User: The halobacterial output domain-containing protein is small and acidic, and the site in question pairs a strand with nonpolar side chains from nearby helices and loops. How does a binder satisfy both polar backbone and greasy surface? The binder is a nanobody, numbered sequentially along its chain.

Target: MSMRVIDAIAAELDIDPLELDTPLFEVINPEALDRLFRDDVDCTVSFAYDDYEVTVSNDGTVTVDGSTYRP

Starting nanobody: QVQLQESGGGLVQAGGSLRLSCAASGSDDVESEEGWYRQAPGKEREFVAGIDDDGEIKYADSVKGRFTISRDNAKNTVYLQMNSLKPEDTAVYYCAVALFFPLPGSPHGPVIIHYWGQGTQVTVSS

Co-folded model of the target and the binder:
């Protein structure tokens, strides 16, 4: 899950994931995010990454400021 | 983790009433908001009603005056009383709990986790 979030943010910014200025772990715990979505619980996680609103769903769909990135 | 179970859906004629119930467990100790969302076929899930830890209540404009949310904290149960139902209210109704995890010292605001129930069908016939 956390890699999909990184890839979606990078795609929205049209840059290489390695060029992201803010590490994901400064905003949300990546291991906790991955563990949450392994528990077969229907949930949605929302957080801000810099000026972007990120939403992550159980099916692996990520939204970044309204742009949808599907698995 | 939070577990949610909805009940009380069904088929009702326009102008009728239904009461939805949602039993919630596992949500102690964190700032939370409990509420109801709905999703009609071919539409996105939309907010209906919510109640926070302070008891502050919010409604979508489309249901104000017709729907009433309430909470029984002793039973960990949230209710949605739906009156004056219209065919436009036909949807799957989802109980939801939002947990807010603040990020101290950060300008980013909280991490929000919405937990969703499996949904209960409400069908309003004309």
């Amino acid at each position: 899950m956390s890699m999909r979030v990184i890839d979606a943010i990078a795609a929205e910014l049209d840059i290489d994931p390695l060029e992201l200025d803010t590490p994901l772990f400064e905003v949300i715990n990546p291991e906790a995010l991955d563990r949450l979505f392994r528990d077969d619980v229907d949930c949605t996680v929302s957080f801000a990454y810099d000026d972007y609103e990120v939403t992550v769903s159980n099916d692996g769909t990520v939204t970044v400021d309204g742009s949808t990135y599907r698995p | 983790q939070v577990q949610l179970q909805e009940s009380g859906g069904g088929l009702v004629q326009a102008g009728g009433s239904l009461r939805l119930s949602c039993a919630a467990s596992g949500s102690d100790d964190v700032e939370s908001e409990e509420g109801w969302y709905r999703q009609a076929p071919g539409k996105e899930r939309e907010f209906v009603a919510g109640i926070d830890d302070d008891g502050e209540i919010k409604y979508a404009d489309s249901v104000k005056g017709r729907f009433t949310i309430s909470r029984d904290n002793a039973k960990n149960t949230v209710y949605l009383q739906m009156n004056s139902l219209k065919p436009e209210d036909t949807a799957v109704y989802y109980c939801a709990v939002a947990l807010f995890f603040p990020l101290p010292g950060s300008p980013h605001g909280p991490v929000i986790i919405h937990y969703w129930g499996q949904g209960t069908q409400v069908t309003v016939s004309s």

Advisor: It starts by pairing backbones. Nanobody Ile112 and His114 in CDR3, and framework Trp116, hydrogen-bond to the main chain of target Ser46, Thr44 and Asp42, respectively. The intervening side chains pack: Val111 on target Ile28, Ile113 on target Leu36 and Val45, and Tyr115 on target Val41 and Cys43. All structures and outcomes here come from computation, not experiment.

User: Is a nanobody with Gly105 to Tyr, His108 to Gly and Ile112 to Val, all in CDR3, a stronger binder than the start?

Advisor: No, it is predicted to be weaker, so the start remains the current lead. Originally, Gly105 has no steady contact, His108 grazes target Ala48 and Asp50, and Ile112 pairs with target Ser46. The variant cannot be placed reliably. Glycine at 108 may loosen the loop, but this step cannot separate the substitutions.

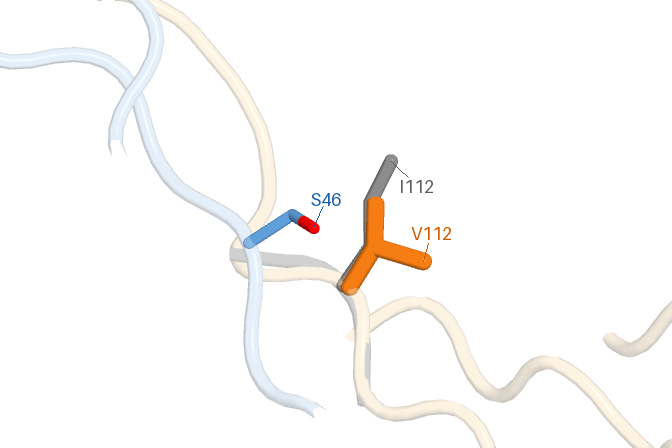
Ile112 to Val beside target Ser46, with the old side chain gray, the new one orange and target residues blue. Dashes in these pictures mark polar contacts in a single prediction; the text goes by what most predictions agree on, which may be fewer bonds.

User: Keep or cut Ile112 to Val, Ile113 to Val and Tyr115 to Trp?

Advisor: Cut; predicted binding worsens. These conservative substitutions alter the paired strand and its packing against target Leu36, Val41, Cys43 and Val45 all at once. No dependable pose emerges, so the cause is unclear.

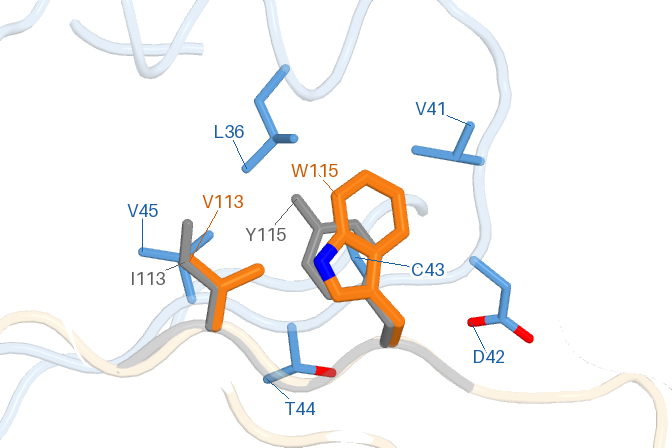
Tyr115 to Trp and Ile113 to Val, with target Leu36 and Val41 through Val45.

User: Do Leu103 to Val, Gly105 to Tyr and Ile112 to Val help or hurt?

Advisor: They help in the prediction, and this becomes the current lead. Val103 brushes target Glu26 as well as the Val27 that leucine grazed, Tyr105 has no steady partner, and Val112 keeps the backbone bond, as suits a strand-favoring residue. Nanobody Val111 gains packing on target Phe47, while His108 packs on target Ala48 and bonds to the Asp50 backbone. The loop may simply sit better.

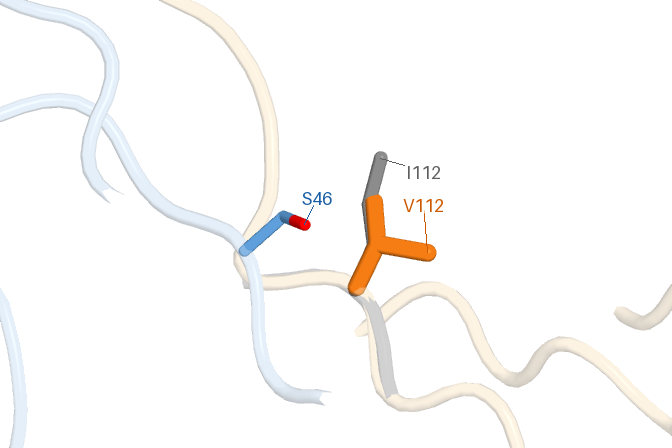
Ile112 to Val, with target Ser46.

User: Would Val111 to Ile, Ile113 to Val and Tyr115 to Asp bind better or worse than the current lead?

Advisor: Far worse, by prediction. The lead's side chains here cover target Ile28, Phe47, Leu36, Val45, Val41 and Cys43, whereas the variant finds no convincing position. Aspartate is a plausible culprit, since burying a charge against nonpolar residues is costly.

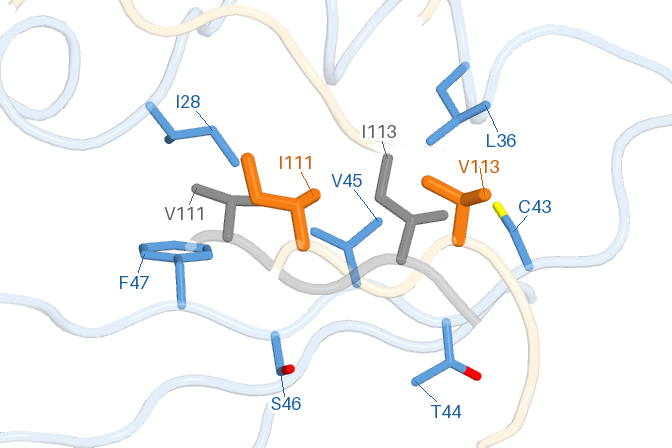
Val111 to Ile and Ile113 to Val, with target Ile28, Leu36 and Cys43 through Phe47.

User: Would adopting Glu31 to Asp, Lys58 to Arg and Ile113 to Val improve our hit?

Advisor: No, it is a predicted lateral change, and the lead stays. Nanobody positions 31 in CDR1 and 58 in CDR2 have no steady target contact before or after. Val113 reaches target Leu36 and Val45 just as isoleucine does, so the smaller branched side chain seems sufficient.

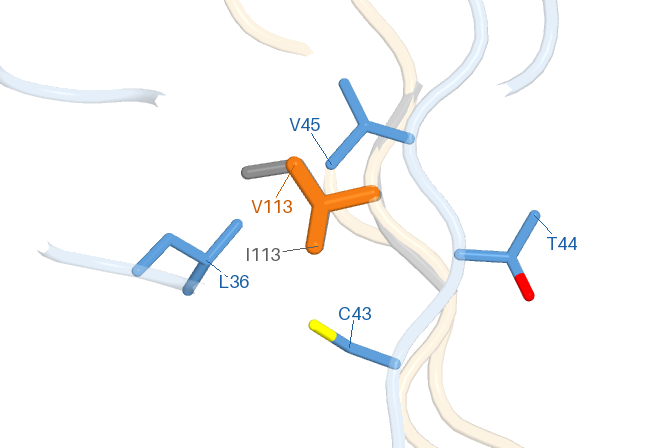
Ile113 to Val, with target Leu36, Cys43, Thr44 and Val45.

User: How would binding shift with Val111 to Pro, Val112 to Lys and Ile113 to Asn?

Advisor: It is expected to weaken sharply. The lead uses this stretch to pack on target Ile28 and Val45 and pair with Ser46, and the variant has no trustworthy pose. Proline tends to disrupt strands and asparagine is a poor partner for nonpolar surface, so either could contribute.

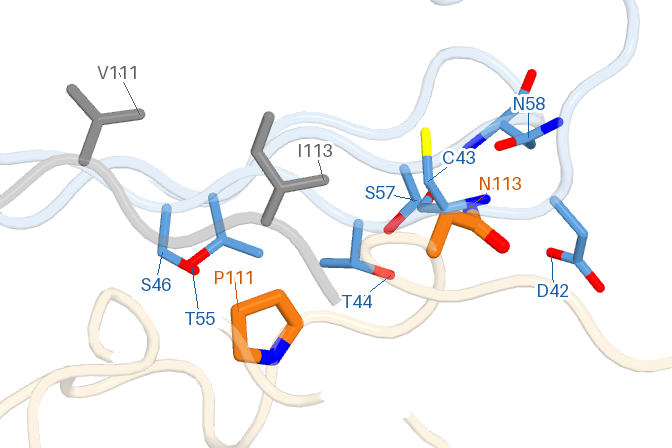
Ile113 to Asn and Val111 to Pro, overlaid on the earlier design's pose, with target Asp42, Cys43, Thr44 and Ser46.

User: Is the variant with Ile113 to Val and Tyr115 to Ser a stronger binder?

Advisor: No, it is modelled as much weaker, with no settled pose. Because Val113 was tolerated in this same lead, suspicion falls on Ser115. Serine is probably too small and polar to replace the ring lying on target Leu36, Val41 and Cys43.

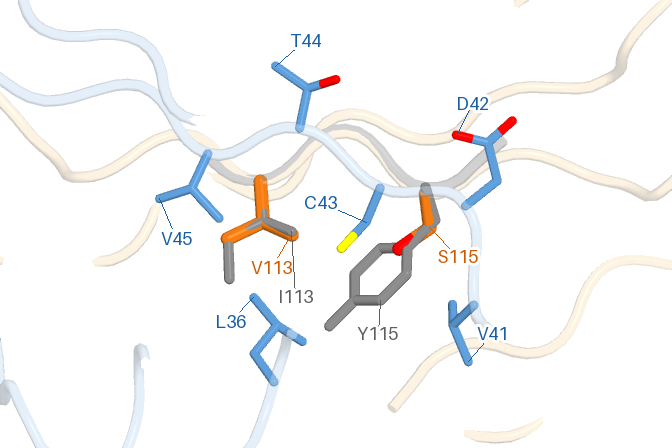
Ile113 to Val and Tyr115 to Ser, with target Leu36 and Val41 through Val45.

User: What is your call on Ser32 to Thr, Gly109 to Asn and Ile113 to Val?

Advisor: Indifferent; computed binding is flat, so none carries forward. Position 32 in CDR1 stays out of contact, and Val113 preserves the packing. Asn109 meets target Ala48, which glycine did not, but nanobody His108 lets go of target Ala48 and Asp50. Gain and loss may cancel.

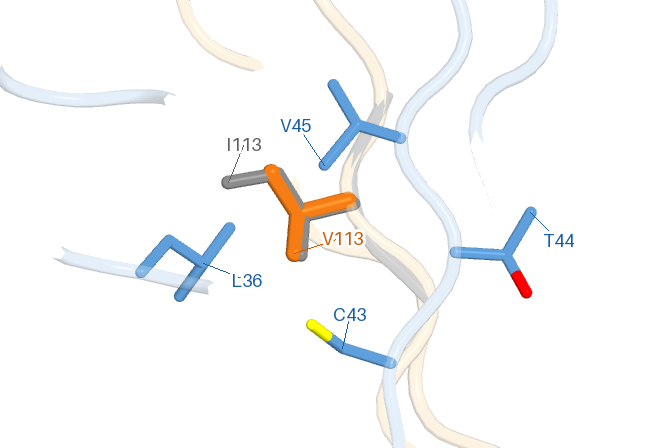
Ile113 to Val, with target Leu36, Cys43, Thr44 and Val45.

User: Do Pro110 to Val and Ile113 to Met help or hurt?

Advisor: They hurt badly in the prediction, leaving no credible placement. Pro110 only skims target Ser46 and Phe47, while Ile113 rests on target Leu36 and Val45. Methionine is also nonpolar, but its long, flexible chain may fit poorly there. Valine at 110 could also be responsible.

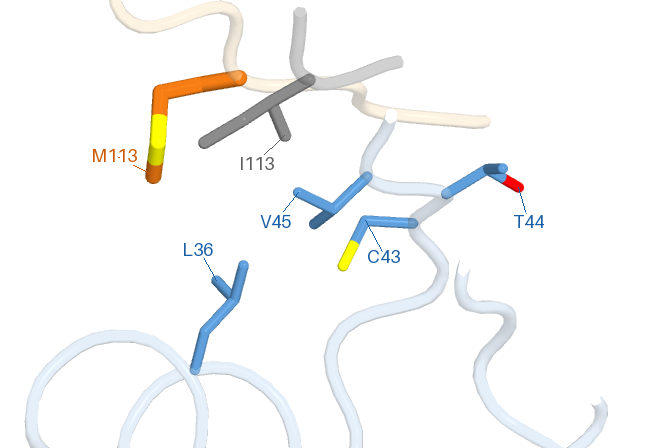
Ile113 to Met, overlaid on the earlier design's pose, with target Leu36, Cys43, Thr44 and Val45.

User: Would His108 to Tyr, Pro110 to Phe and Tyr115 to Ile bind better or worse?

Advisor: Much worse, according to the model, which cannot place the variant reliably. The new rings at 108 and 110 may crowd the loop near target Phe47 and Ala48, and isoleucine lacks the broad face that Tyr115 lays on target Leu36, Val41 and Cys43.

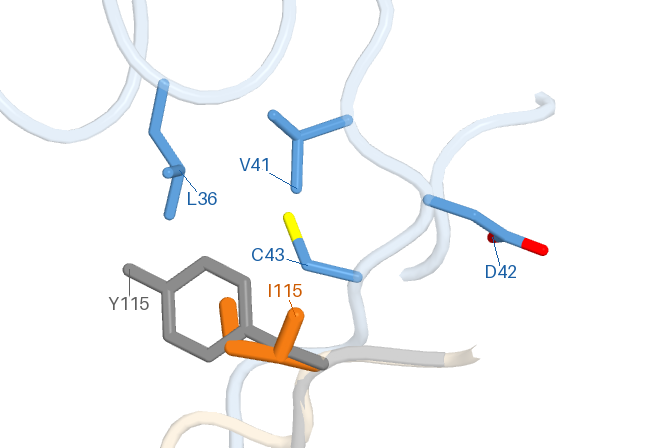
Tyr115 to Ile, with target Leu36, Val41, Asp42 and Cys43.

User: Would switching to Val111 to Phe and Ile113 to Tyr improve our hit?

Advisor: No, it is a large predicted setback, with no clear pose. Compact side chains here fit against target Ile28, Phe47, Leu36 and Val45. Aromatic rings may be too bulky to let the backbones pair.

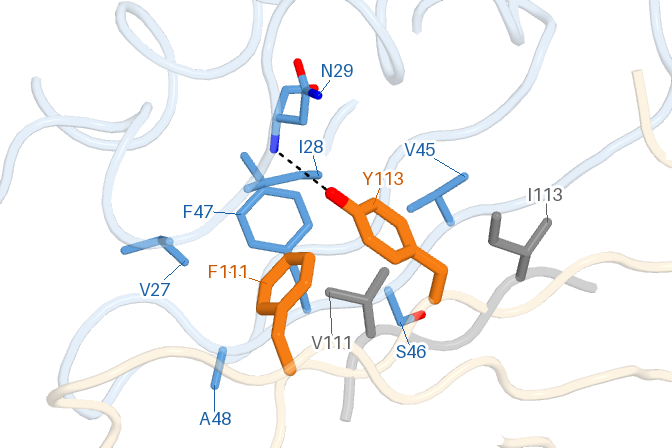
Ile113 to Tyr and Val111 to Phe, with target Val27 through Asn29 and Val45 through Ala48.

User: How would binding shift with Ser106 to Arg and Gly109 to Asn?

Advisor: It is predicted to strengthen, making this the current lead. Neither old residue has a steady contact. Now Arg106 packs on target Val27 and Asn109 on target Ala48, while nanobody His108 loses its hold. That exchange around 108 and 109 was neutral earlier, which points toward arginine, whose charge also suits an acidic target.

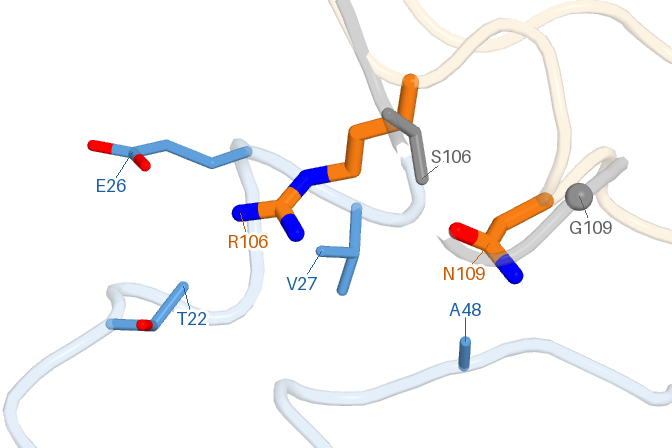
Ser106 to Arg and Gly109 to Asn, with target Thr22, Glu26, Val27 and Ala48.

User: Is the variant with Val111 to Ala, Val112 to Ala and Ile113 to Val stronger?

Advisor: No, it is computed to be far weaker, and its position is uncertain. In the lead, Val111 packs on target Ile28 and Val112 pairs with target Ser46. Alanine offers less nonpolar surface and favors strands less, so packing and pairing may both suffer.

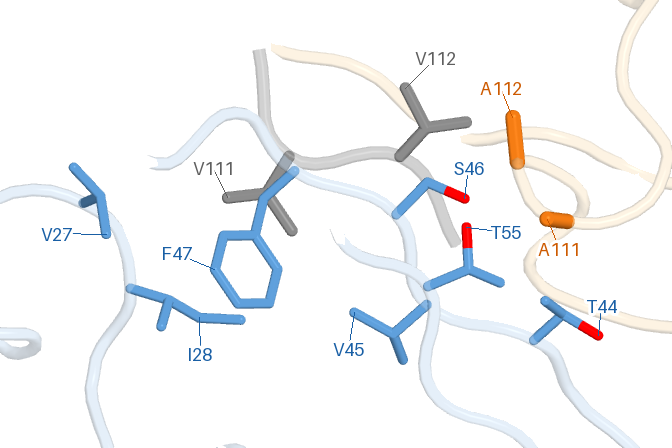
Val111 to Ala and Val112 to Ala, overlaid on the earlier design's pose, with target Val27, Ile28 and Thr44 through Phe47.

User: Keep or cut Lys58 to Arg, Pro110 to Ser and Tyr115 to Trp?

Advisor: Keep all three as the current lead; predicted binding improves. Arg58 remains out of contact, and Ser110 skims target Ser46 and Phe47 as proline did. Trp115 covers target Leu36 along with the Val41 and Cys43 that tyrosine touches in the preceding lead. Nanobody Tyr105 gains target Glu26, while Asn109 loses its packing on target Ala48. The larger ring plausibly helps, though it is not tested alone.

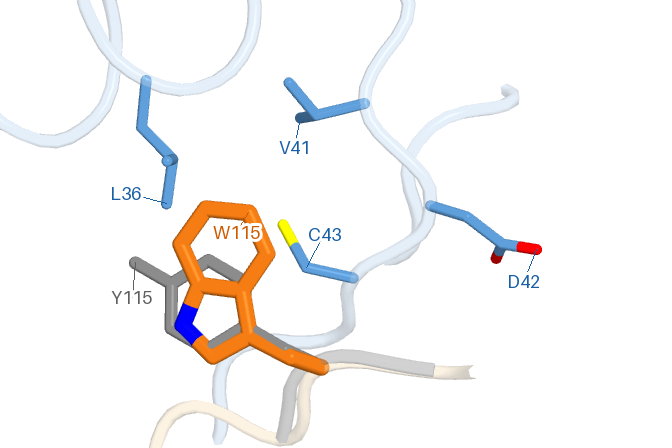
Tyr115 to Trp, with target Leu36, Val41, Asp42 and Cys43.

User: Do Val103 to Ile, Ile113 to Val and Trp115 to Tyr help or hurt?

Advisor: They hurt in the model, so the lead stands. Position 103 packs on target Val27 either way, and 113 shifts from target Cys43 to Leu36 and Val45. Tyr115 falls short of target Leu36, consistent with tryptophan filling this area better.

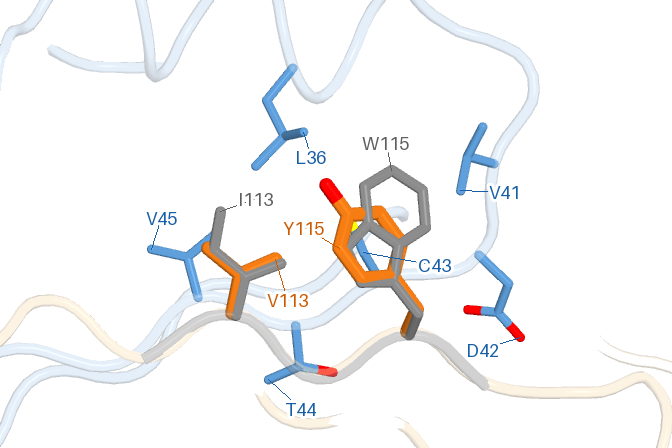
Trp115 to Tyr and Ile113 to Val, with target Leu36 and Val41 through Val45.

User: Would Phe100 to Ile, Phe101 to Tyr and Ile113 to Val bind better or worse?

Advisor: Better, by prediction, and this becomes the current lead. CDR3 positions 100 and 101 have no steady target contact in either form, while 113 moves from target Cys43 to Val45. Those contacts do little to explain the gain. Val112, Val113 and Trp115 fared worse together in the starting nanobody, so the surrounding loop appears to matter.

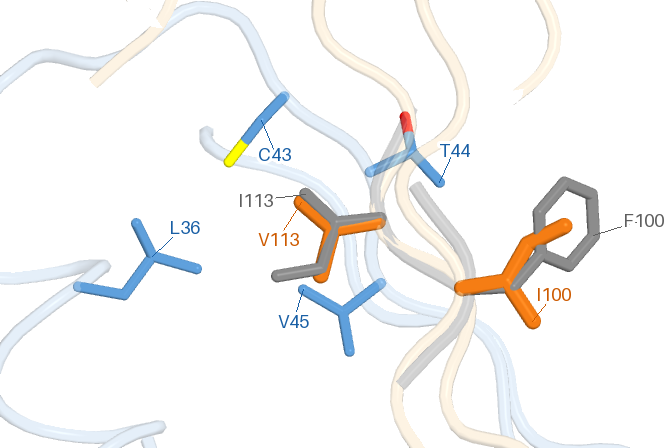
Ile113 to Val and Phe100 to Ile, with target Leu36, Cys43, Thr44 and Val45.

User: Would taking on Arg106 to Tyr, Val111 to Gln and Val112 to Ile improve our hit?

Advisor: No, a major setback is predicted, with no reliable pose. In the lead, Arg106 forms a salt bridge with target Glu26, which tyrosine cannot make. Glutamine also puts a polar group where Val111 meets target Ile28. Ile112 paired with target Ser46 at the start, making it less suspect.

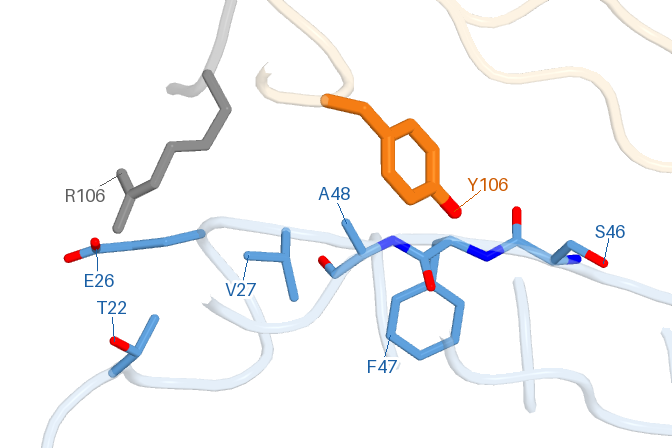
Arg106 to Tyr, overlaid on the earlier design's pose, with target Glu26, Val27 and Ser46 through Ala48.

User: How would binding shift with Tyr105 to Trp, Asn109 to Leu and Val112 to Met?

Advisor: It is expected to weaken greatly. Tyr105 packs on target Phe25 and Glu26, but tryptophan merely grazes Phe25. Position 109 still brushes target Ala48, and Met112 retains the backbone bond to target Ser46. Poorer fit at 105 is the visible change, though methionine may also favor the strand less.

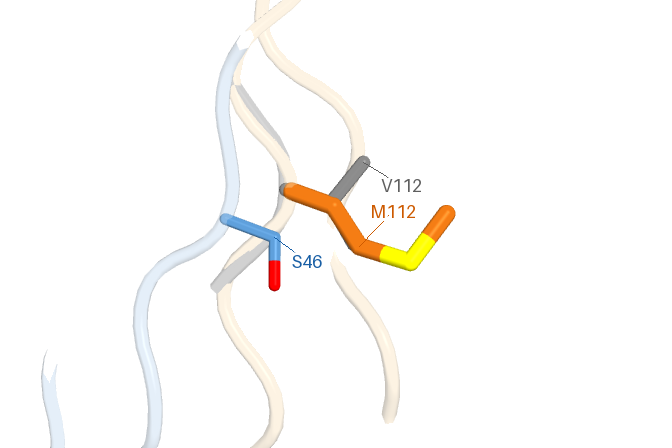
Val112 to Met, with target Ser46.

User: Is the variant with Tyr105 to Arg, Asn109 to Gly and Trp115 to Tyr stronger?

Advisor: No, it is predicted to be far weaker. Arg105 loses target Phe25 and only brushes Glu26, despite its complementary charge. Gly109 gives up a light touch on target Ala48, while Tyr115 keeps tryptophan's partners. Losing tyrosine's packing at 105 again looks costly, although that substitution is not isolated.

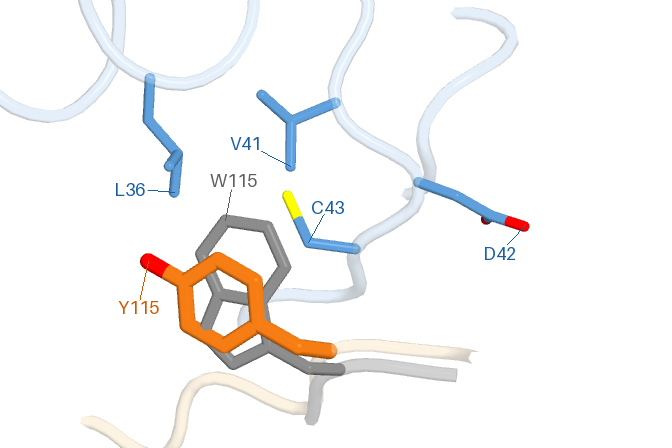
Trp115 to Tyr, with target Leu36, Val41, Asp42 and Cys43.

User: Which design comes out best, and what does this target want?

Advisor: The best is the lead that gained Ile100, Tyr101 and Val113, while carrying Arg58, Val103, Tyr105, Arg106, Asn109, Ser110, Val112 and Trp115 from earlier steps. Its predicted binding is far better than the start's, with a confidently modelled interface.

Final nanobody: QVQLQESGGGLVQAGGSLRLSCAASGSDDVESEEGWYRQAPGKEREFVAGIDDDGEIRYADSVKGRFTISRDNAKNTVYLQMNSLKPEDTAVYYCAVALIYPVPYRPHNSVVVHWWGQGTQVTVSS

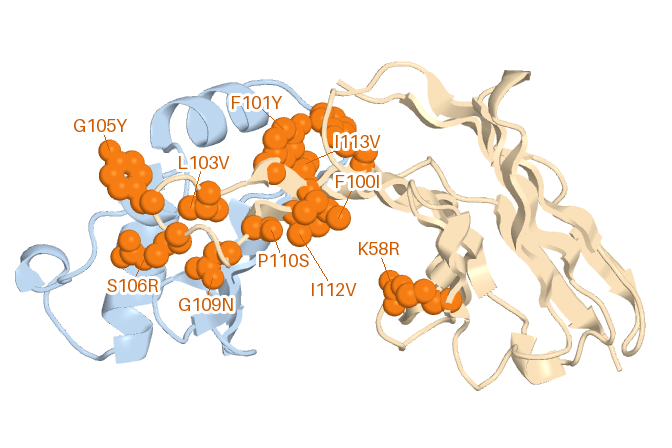
The whole final complex, with the target pale blue, the nanobody pale orange and side chains that differ from the start as orange spheres.

The predictions favor a strand in which nanobody positions 112, 114 and 116 pair with the backbone of target Ser46, Thr44 and Asp42, with Trp116 also packing on target Asp42 and Cys43. They favor compact, branched side chains at 111 through 113, with 111 facing target Ile28 and 113 facing target Val45. Position 115 suits an aromatic ring, preferably tryptophan in the later leads, over target Leu36, Val41 and Cys43.

Beside that strand, they favor nanobody Val103 on target Val27, Tyr105 on target Phe25 and Glu26, and Arg106 in a salt bridge with that glutamate. Though drawn from combined substitutions, the pattern argues against proline, alanine or polar residues within 111 through 113, rings at 111 and 113, small or charged residues at 115, and replacing Tyr105.